Interviewer: The target is the rRNA maturation RNase YbeY from Candidatus Berkelbacteria.

Target sequence: MGCVKNCKRKTFVIRLKNLSTIKLDEKILYRFSKQIIDKSYHVEIIFVNKKKIKILNQKYRNLNQETDILTFTDEKKDSLHQIIICPEIAEKNSHQYNNNFEKELELLIFHGLQHIIGKHHL

Starting nanobody sequence: QVQLVESGGGLVQAGGSLRLSCAASGYIDGISTLGWYRQAPGKERELVAGILIELGTTYYADSVKGRFTISRDNAKNTVYLQMNSLKPEDTAVYYCAARIFPRVSLSYWGQGTQVTVSS

Predicted structure:
């Protein structure tokens, strides 16, 4: 095995998919996401309604309740990582805390991306 | 405790088609994501396509978008990769991989199936 560095760069891909009924400024959210995660990751950020995220939470966490975010990740950087966000719940939370809706979404995205980046487990 | 078995590889002329299958068995209820990866000789393994099982959302690498389609047959616990308009650059060993939720779970990998595209 030589000490030659791998000259090929991994393709960096962030894909946003809005499956919710709430209109989102995807260009701003994409630009924000690129500032946080490096080019070695493949990440989907998927926005879903309350019913969909509750189904996911029940199936995978055995919790029959709504949640604002779920992150599907593993120990391999080159895996497809997924962040699922419910913008309806984010909007509700922003009103409850008198916060900006777009900032609430950015906080959730930051949380999910940090989870992916920081999980070199175990 | 997930076993993945790929099939459907082979030799095909450029412009041709193949359909790969990934049959999953064992503890399959916990699978959140199934993906197809490929590795050509002397190259890094790369993600080709993926599917988030519960939502049915699909992901494609730019190099295969519009040519490859990932799909799922729930009744058979099988995920497919339909590969159309094949190019010599698609020549690789293709691997199926599964992620188990809820926490950071180990990825499970099949043994791989060879796809060779001749000009």
């Amino acid at each position: 095995m030589g000490c030659v560095k791998n000259c090929k760069r991994k393709t960096f891909v962030i894909r946003l998919k809005n499956l919710s009924t709430i209109k989102l400024d995807e260009k701003i959210l994409y630009r924000f996401s690129k500032q946080i995660i490096d080019k070695s990751y493949h990440v989907e950020i998927i926005f879903v309604n309350k019913k969909k995220i509750k189904i996911l939470n029940q199936k995978y966490r055995n919790l029959n309740q709504e949640t604002d975010i779920l992150t599907f990740t593993d120990e391999k950087k080159d895996s497809l990582h997924q962040i699922i966000i419910c913008p309806e719940i984010a909007e509700k939370n922003s009103h409850q805390y008198n916060n900006n809706f777009e900032k609430e979404l950015e906080l959730l995205i930051f949380h999910g991306l940090q989870h992916i980046i920081g999980k070199h487990h175990l | 405790q997930v076993q993945l078995v790929e099939s459907g590889g082979g030799l095909v002329q450029a412009g041709g088609s193949l359909r790969l299958s990934c049959a999953a068995s064992g503890y399959i209820d916990g699978i959140s994501t199934l993906g197809w990866y490929r590795q050509a000789p002397g190259k890094e393994r790369e993600l080709v396509a993926g599917i988030l099982i519960e939502l049915g959302t699909t992901y494609y690498a730019d190099s295969v978008k519009g040519r490859f389609t990932i799909s799922r047959d729930n009744a058979k616990n099988t995920v497919y990769l339909q590969m159309n308009s094949l190019k010599p650059e698609d020549t690789a060993v293709y691997y199926c991989a599964a992620r188990i939720f809820p926490r950071v779970s180990l990825s499970y990998w099949g043994q791989g199936t060879q796809v060779t595209v001749s000009s």

Designer: The structures and binding effects described here may be plausible, but all are computed rather than measured.

Interviewer: With each chain numbered sequentially, what does S32A in the nanobody's CDR1 do?

Designer: It is predicted to impair binding, so the starting design remains the current lead. Serine and alanine both sit against the target's Y60 and F72, but alanine lacks the hydroxyl. The neighbouring binder residue T33 loses its hydrogen bond to target Q82, while binder Y37 gains a contact with target S79. The serine may help hold the loop where T33 can reach its partner.

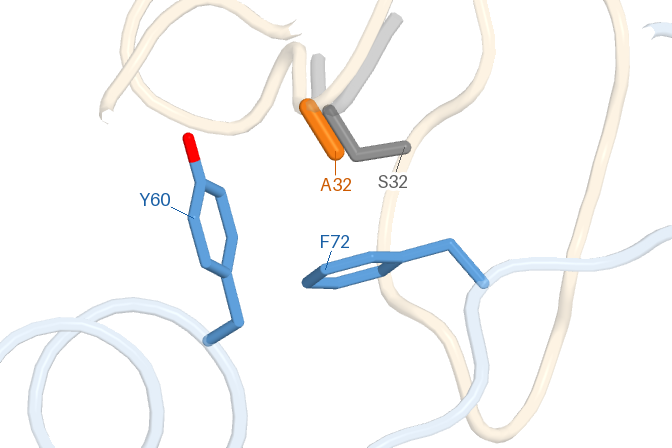
S32A is shown beside target Y60 and F72, with the old side chain in gray, the new one in orange and the target's residues in blue. In every panel, a dashed line is a polar contact in that particular model; only those that persist from model to model count as bonds in the text.

Interviewer: What about T58H, in CDR2?

Designer: Predicted binding is essentially unchanged, and the mutation is not kept. Position 58 hydrogen-bonds to target K17 through its backbone, which histidine does as readily as threonine. That probably explains why the side chain matters little. Elsewhere, the hydrogen bond from binder S107 to target D74 disappears at no evident cost.

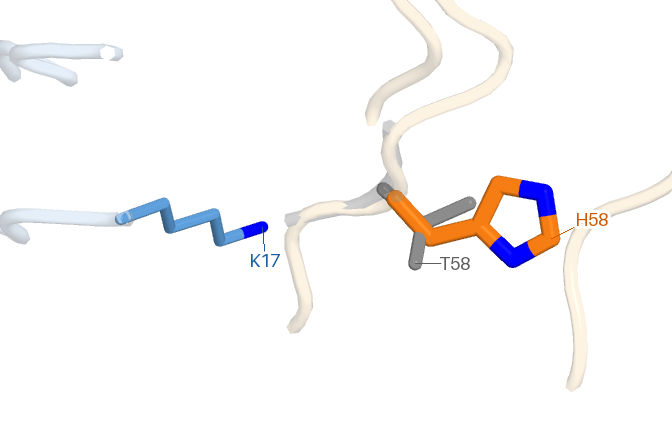
T58H is shown with target K17.

Interviewer: How does I31V/R99Y fare, changing CDR1 and CDR3 together?

Designer: That variant is far less likely to bind, by the model. In the current lead, binder I31 makes a backbone hydrogen bond to target Y60. Binder R99 lies along target F72, T73 and D74, forms a salt bridge with D74, and hydrogen-bonds to the backbone of target L80. The variant cannot be placed reliably on the target, so its contacts are unknown. Losing arginine's charge and reach is the likelier cause, since valine could keep a backbone bond, but the two mutations are not tested separately.

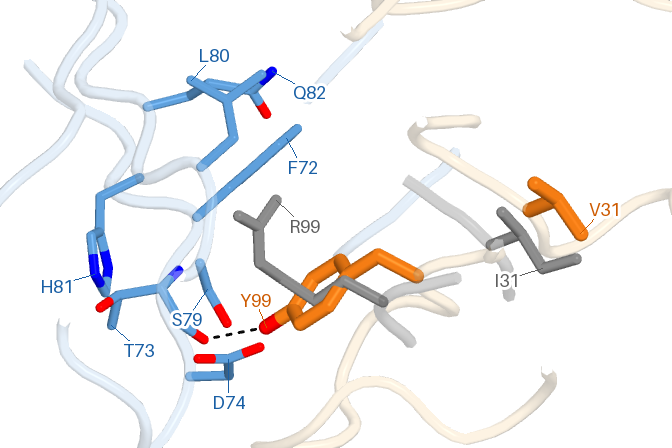
I31V/R99Y is shown with target residues including F72, T73, D74 and L80.

Interviewer: And Y59R, in CDR2?

Designer: The modelled interaction gets much weaker, and no dependable arrangement of the complex emerges. The tyrosine rests against target V13, R15, E44 and L80 and hydrogen-bonds to target H42. Arginine might in principle pair with E44, but it would also bring a positive charge close to R15 and to the hydrophobic V13 and L80. That mismatch is a plausible reason for the loss.

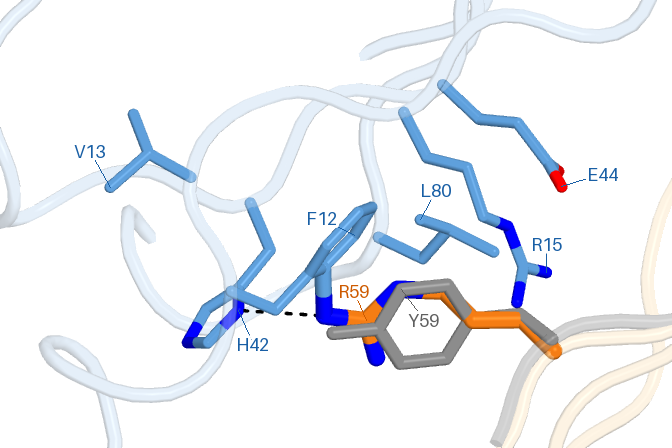
Y59R is shown among target F12, V13, R15, H42, E44 and L80.

Interviewer: What happens with S107P in CDR3?

Designer: It is predicted to diminish binding sharply, leaving the bound position uncertain. The serine hydrogen-bonds to target D74, which proline's side chain cannot do. However, the T58H variant loses that same bond harmlessly. A better guess is that proline, which restricts the backbone and has no amide hydrogen, distorts CDR3.

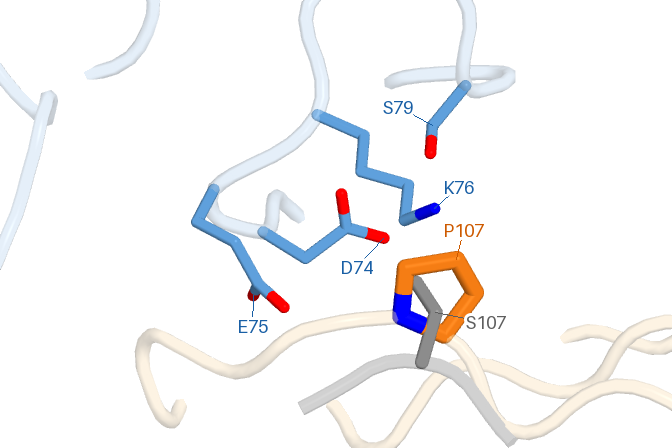
S107P is laid onto the earlier design's pose, near target D74, E75, K76 and S79.

Interviewer: Back in CDR2, what does L52F do?

Designer: It is predicted to improve binding, and this variant becomes the current lead. Leucine touches target F72 and Q82. Phenylalanine keeps those contacts and also reaches target L56, while binder T57 comes to rest against target K17. The larger ring seems to cover more of this mostly hydrophobic surface.

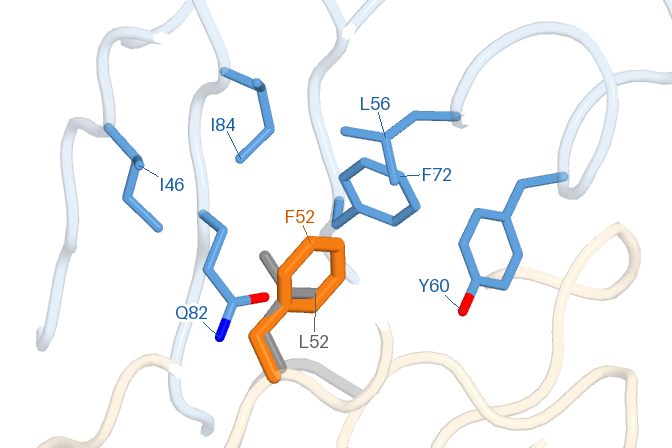
L52F is shown with target I46, L56, Y60, F72, Q82 and I84.

Interviewer: On that background, how does F101Y in CDR3 compare?

Designer: The modelled interaction stays about as strong, so the current lead keeps its phenylalanine. That ring contacts target Y60 and F72, whereas tyrosine retains only F72. Adding a hydroxyl and giving up the Y60 contact make little net difference, which suggests that this particular contact contributes little.

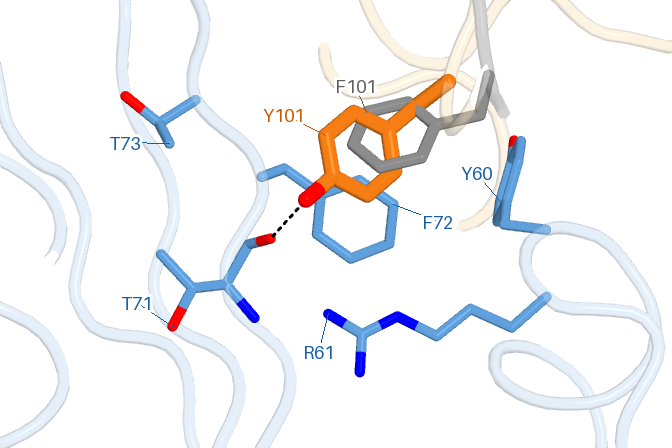
F101Y is shown beside target Y60, R61, T71, F72 and T73.

Interviewer: What comes of F52V/V104D, in CDR2 and CDR3?

Designer: The pair is predicted to impair binding severely, with no trustworthy complex to inspect. Valine at 52 is probably too short to cover target L56, F72 and Q82 as phenylalanine does. Binder V104 only grazes target T73, D74 and K119, but an aspartate there could be repelled by D74, despite the nearby lysine. Either mutation, or both, could be responsible.

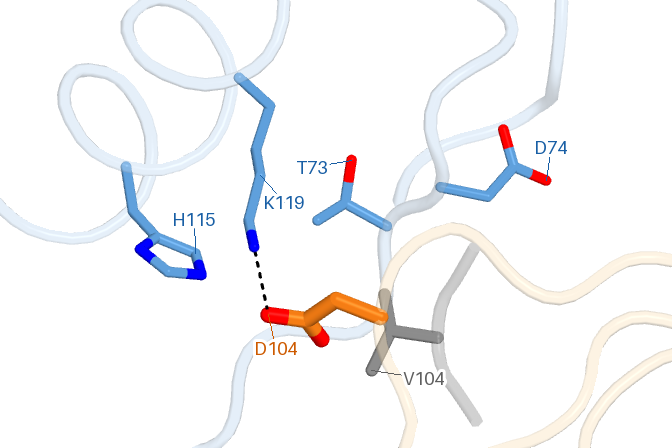
V104D is shown near target T73, D74, H115 and K119.

Interviewer: And F52L/Y59A, both in CDR2?

Designer: The modelled interaction gets stronger, making this the current lead. Position 52 returns to leucine and now touches just target Q82. Alanine at 59 gives up the tyrosine's contacts with target V13, R15 and H42, keeps E44 and L80, and gains F12. Binder L47 also meets F12, and binder R99 adds packing against target D74 and a hydrogen bond to the backbone of target T73. Meanwhile, binder L55 loses contact with target V48 and K52, as does binder T57 with target K17.

This variant differs from the starting design only by Y59A and outranks a design that already beats the start, so the predictions favor alanine over tyrosine here. The small side chain may let the nanobody settle closer to F12 without introducing a charge, as arginine does. Whether the return to leucine helps is unresolved.

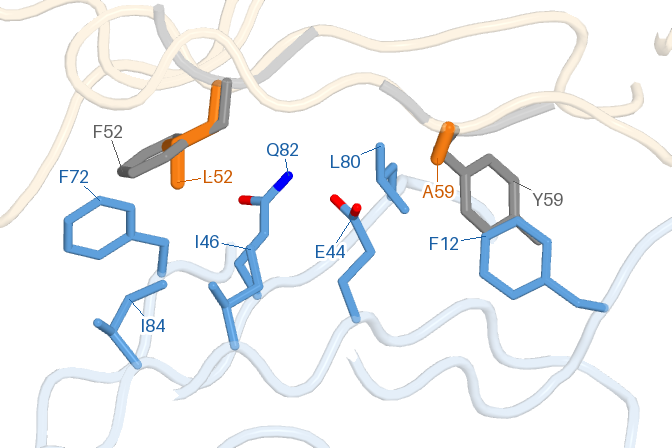
F52L/Y59A is shown with target residues including F12, E44, F72, L80 and Q82.

Interviewer: What does T57V do in the same loop?

Designer: By the model, it is about as likely to bind as the current lead, and it is not carried forward. Threonine only brushes target K17, L19, E44 and I46. Valine, with a methyl in place of the hydroxyl, sits more closely against K17 and I46. Binder E54 and L55 also gain packing against target K59 and K52, respectively. The added contacts do not explain the flat result.

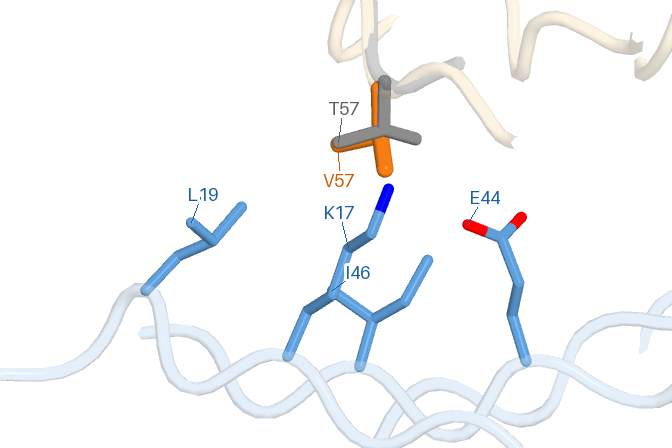
T57V is shown with target K17, L19, E44 and I46.

Interviewer: How about F101G in CDR3?

Designer: It is predicted to boost binding and joins Y59A in the current lead. Phenylalanine lies against target Y60, T71 and F72, while glycine hardly reaches Y60 and F72. A backbone hydrogen bond between binder S105 and target E75 is lost too, so these contact changes do not account for the gain. Glycine may allow a more favorable loop shape than either aromatic residue, but that is conjecture.

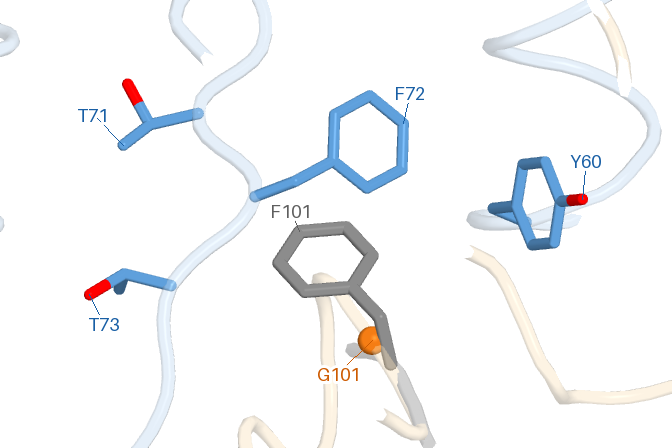
F101G is shown beside target Y60, T71, F72 and T73.

Interviewer: What is the result of E54A/A59Y in CDR2?

Designer: The modelled interaction gets weaker, and neither mutation is kept. Binder E54 lies against target I55 and L56 and forms a salt bridge with target K59. Alanine trades all of that for a contact with target Y60. Tyrosine at 59 regains target V13 and R15 but loses F12. Binder L47 also parts from F12, and binder T57 from target I46. Both the missing charge pair and the restored bulk could contribute, and their shares cannot be separated.

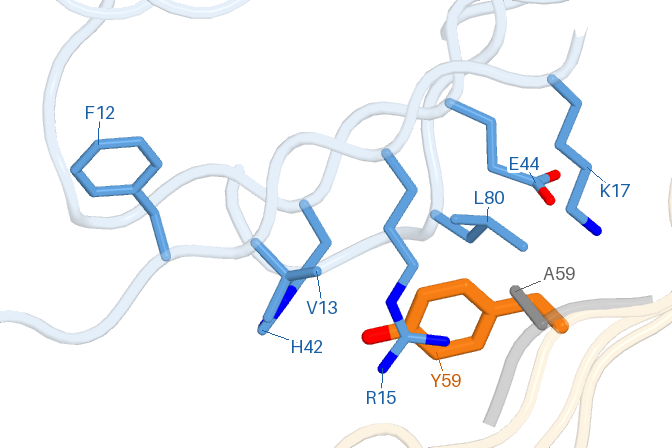
A59Y is shown among target F12, V13, R15, K17, H42, E44 and L80.

Interviewer: And L52K/R103N, in CDR2 and CDR3?

Designer: This variant is much less likely to bind, by the model, which finds no convincing fit for it. Binder L52 contacts target Q82, while binder R103 only skims target Y60. Lysine at 52 would put a charge near the hydrophobic surface that phenylalanine reaches from this position, which could be costly. An effect of R103N on the shape of CDR3 cannot be excluded.

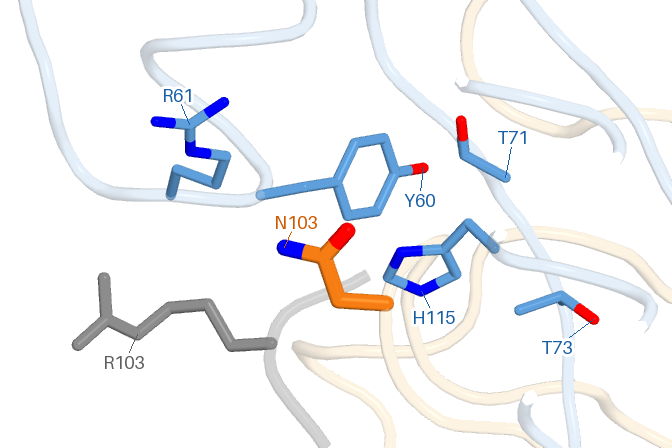
R103N is laid onto the earlier design's pose, near target Y60, R61, T71, T73 and H115.

Interviewer: What does S32Y do in CDR1?

Designer: It is predicted to diminish binding greatly. Serine tucks against target Y60 and F72, and with tyrosine there the nanobody has no reliable placement. Aromatic rings often pack well together, but they need room, and this space is probably too tight for another ring.

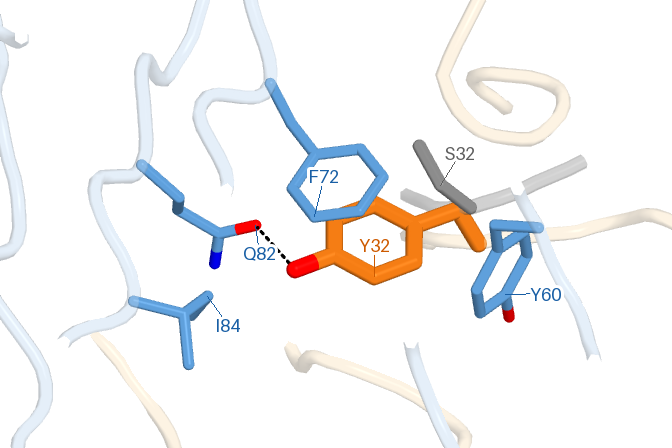
S32Y is shown with target Y60, F72, Q82 and I84.

Interviewer: And S32W/R103Q, in CDR1 and CDR3?

Designer: The modelled interaction gets far weaker, and the new contacts cannot be read with confidence. Tryptophan replaces the small serine beside target Y60 and F72, while glutamine replaces an arginine at the fringe of Y60. Crowding at 32 would agree with the S32Y result, although R103Q may also play a part.

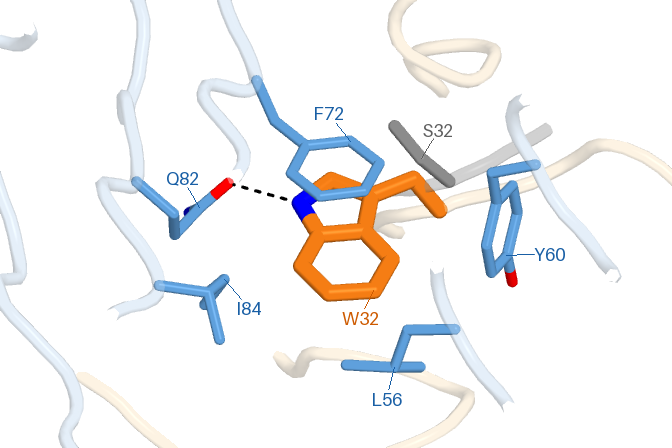
S32W is shown with target L56, Y60, F72, Q82 and I84.

Interviewer: Which design comes out best overall?

Designer: The Y59A/F101G variant does. It has a confidently predicted interface and, by the model, is far more likely to bind than the starting nanobody.

Final sequence: QVQLVESGGGLVQAGGSLRLSCAASGYIDGISTLGWYRQAPGKERELVAGILIELGTTAYADSVKGRFTISRDNAKNTVYLQMNSLKPEDTAVYYCAARIGPRVSLSYWGQGTQVTVSS

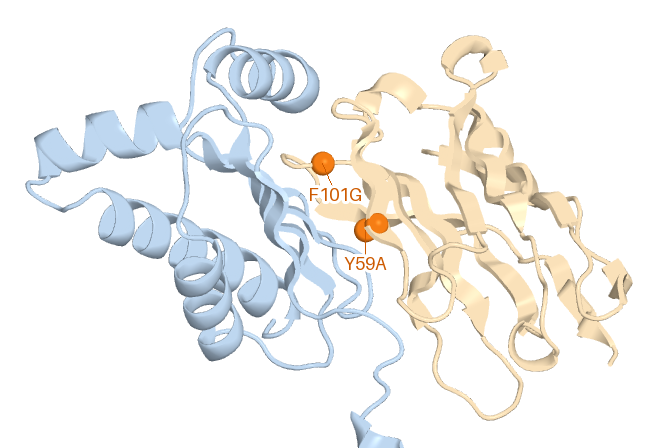
The whole final complex is shown with the target in pale blue, the binder in pale orange and the side chains that differ from the start as orange spheres.

Interviewer: What does this target want from a binder?

Designer: The predictions favor covering target Y60 and F72 with compact residues: serine at binder position 32 and proline at 102, with glycine next to it at 101. They also favor alanine at 59, which joins binder L47 against target F12 and L80, and a sizeable hydrophobic residue at 52, either leucine or phenylalanine.

Polar contacts surround that packing. Binder R99 pairs with target D74, binder E54 pairs with target K59, and binder T33 hydrogen-bonds to target Q82. These look worth preserving, though none of those binder residues is mutated alone. Binder positions 57 and 58 tolerate the substitutions tried.

On the binder, the predictions argue against large rings or alanine at 32, arginine at 59 and proline at 107. With less certainty, because the mutations come in pairs, they also argue against a short or charged side chain at 52, aspartate at 104 and replacing R99.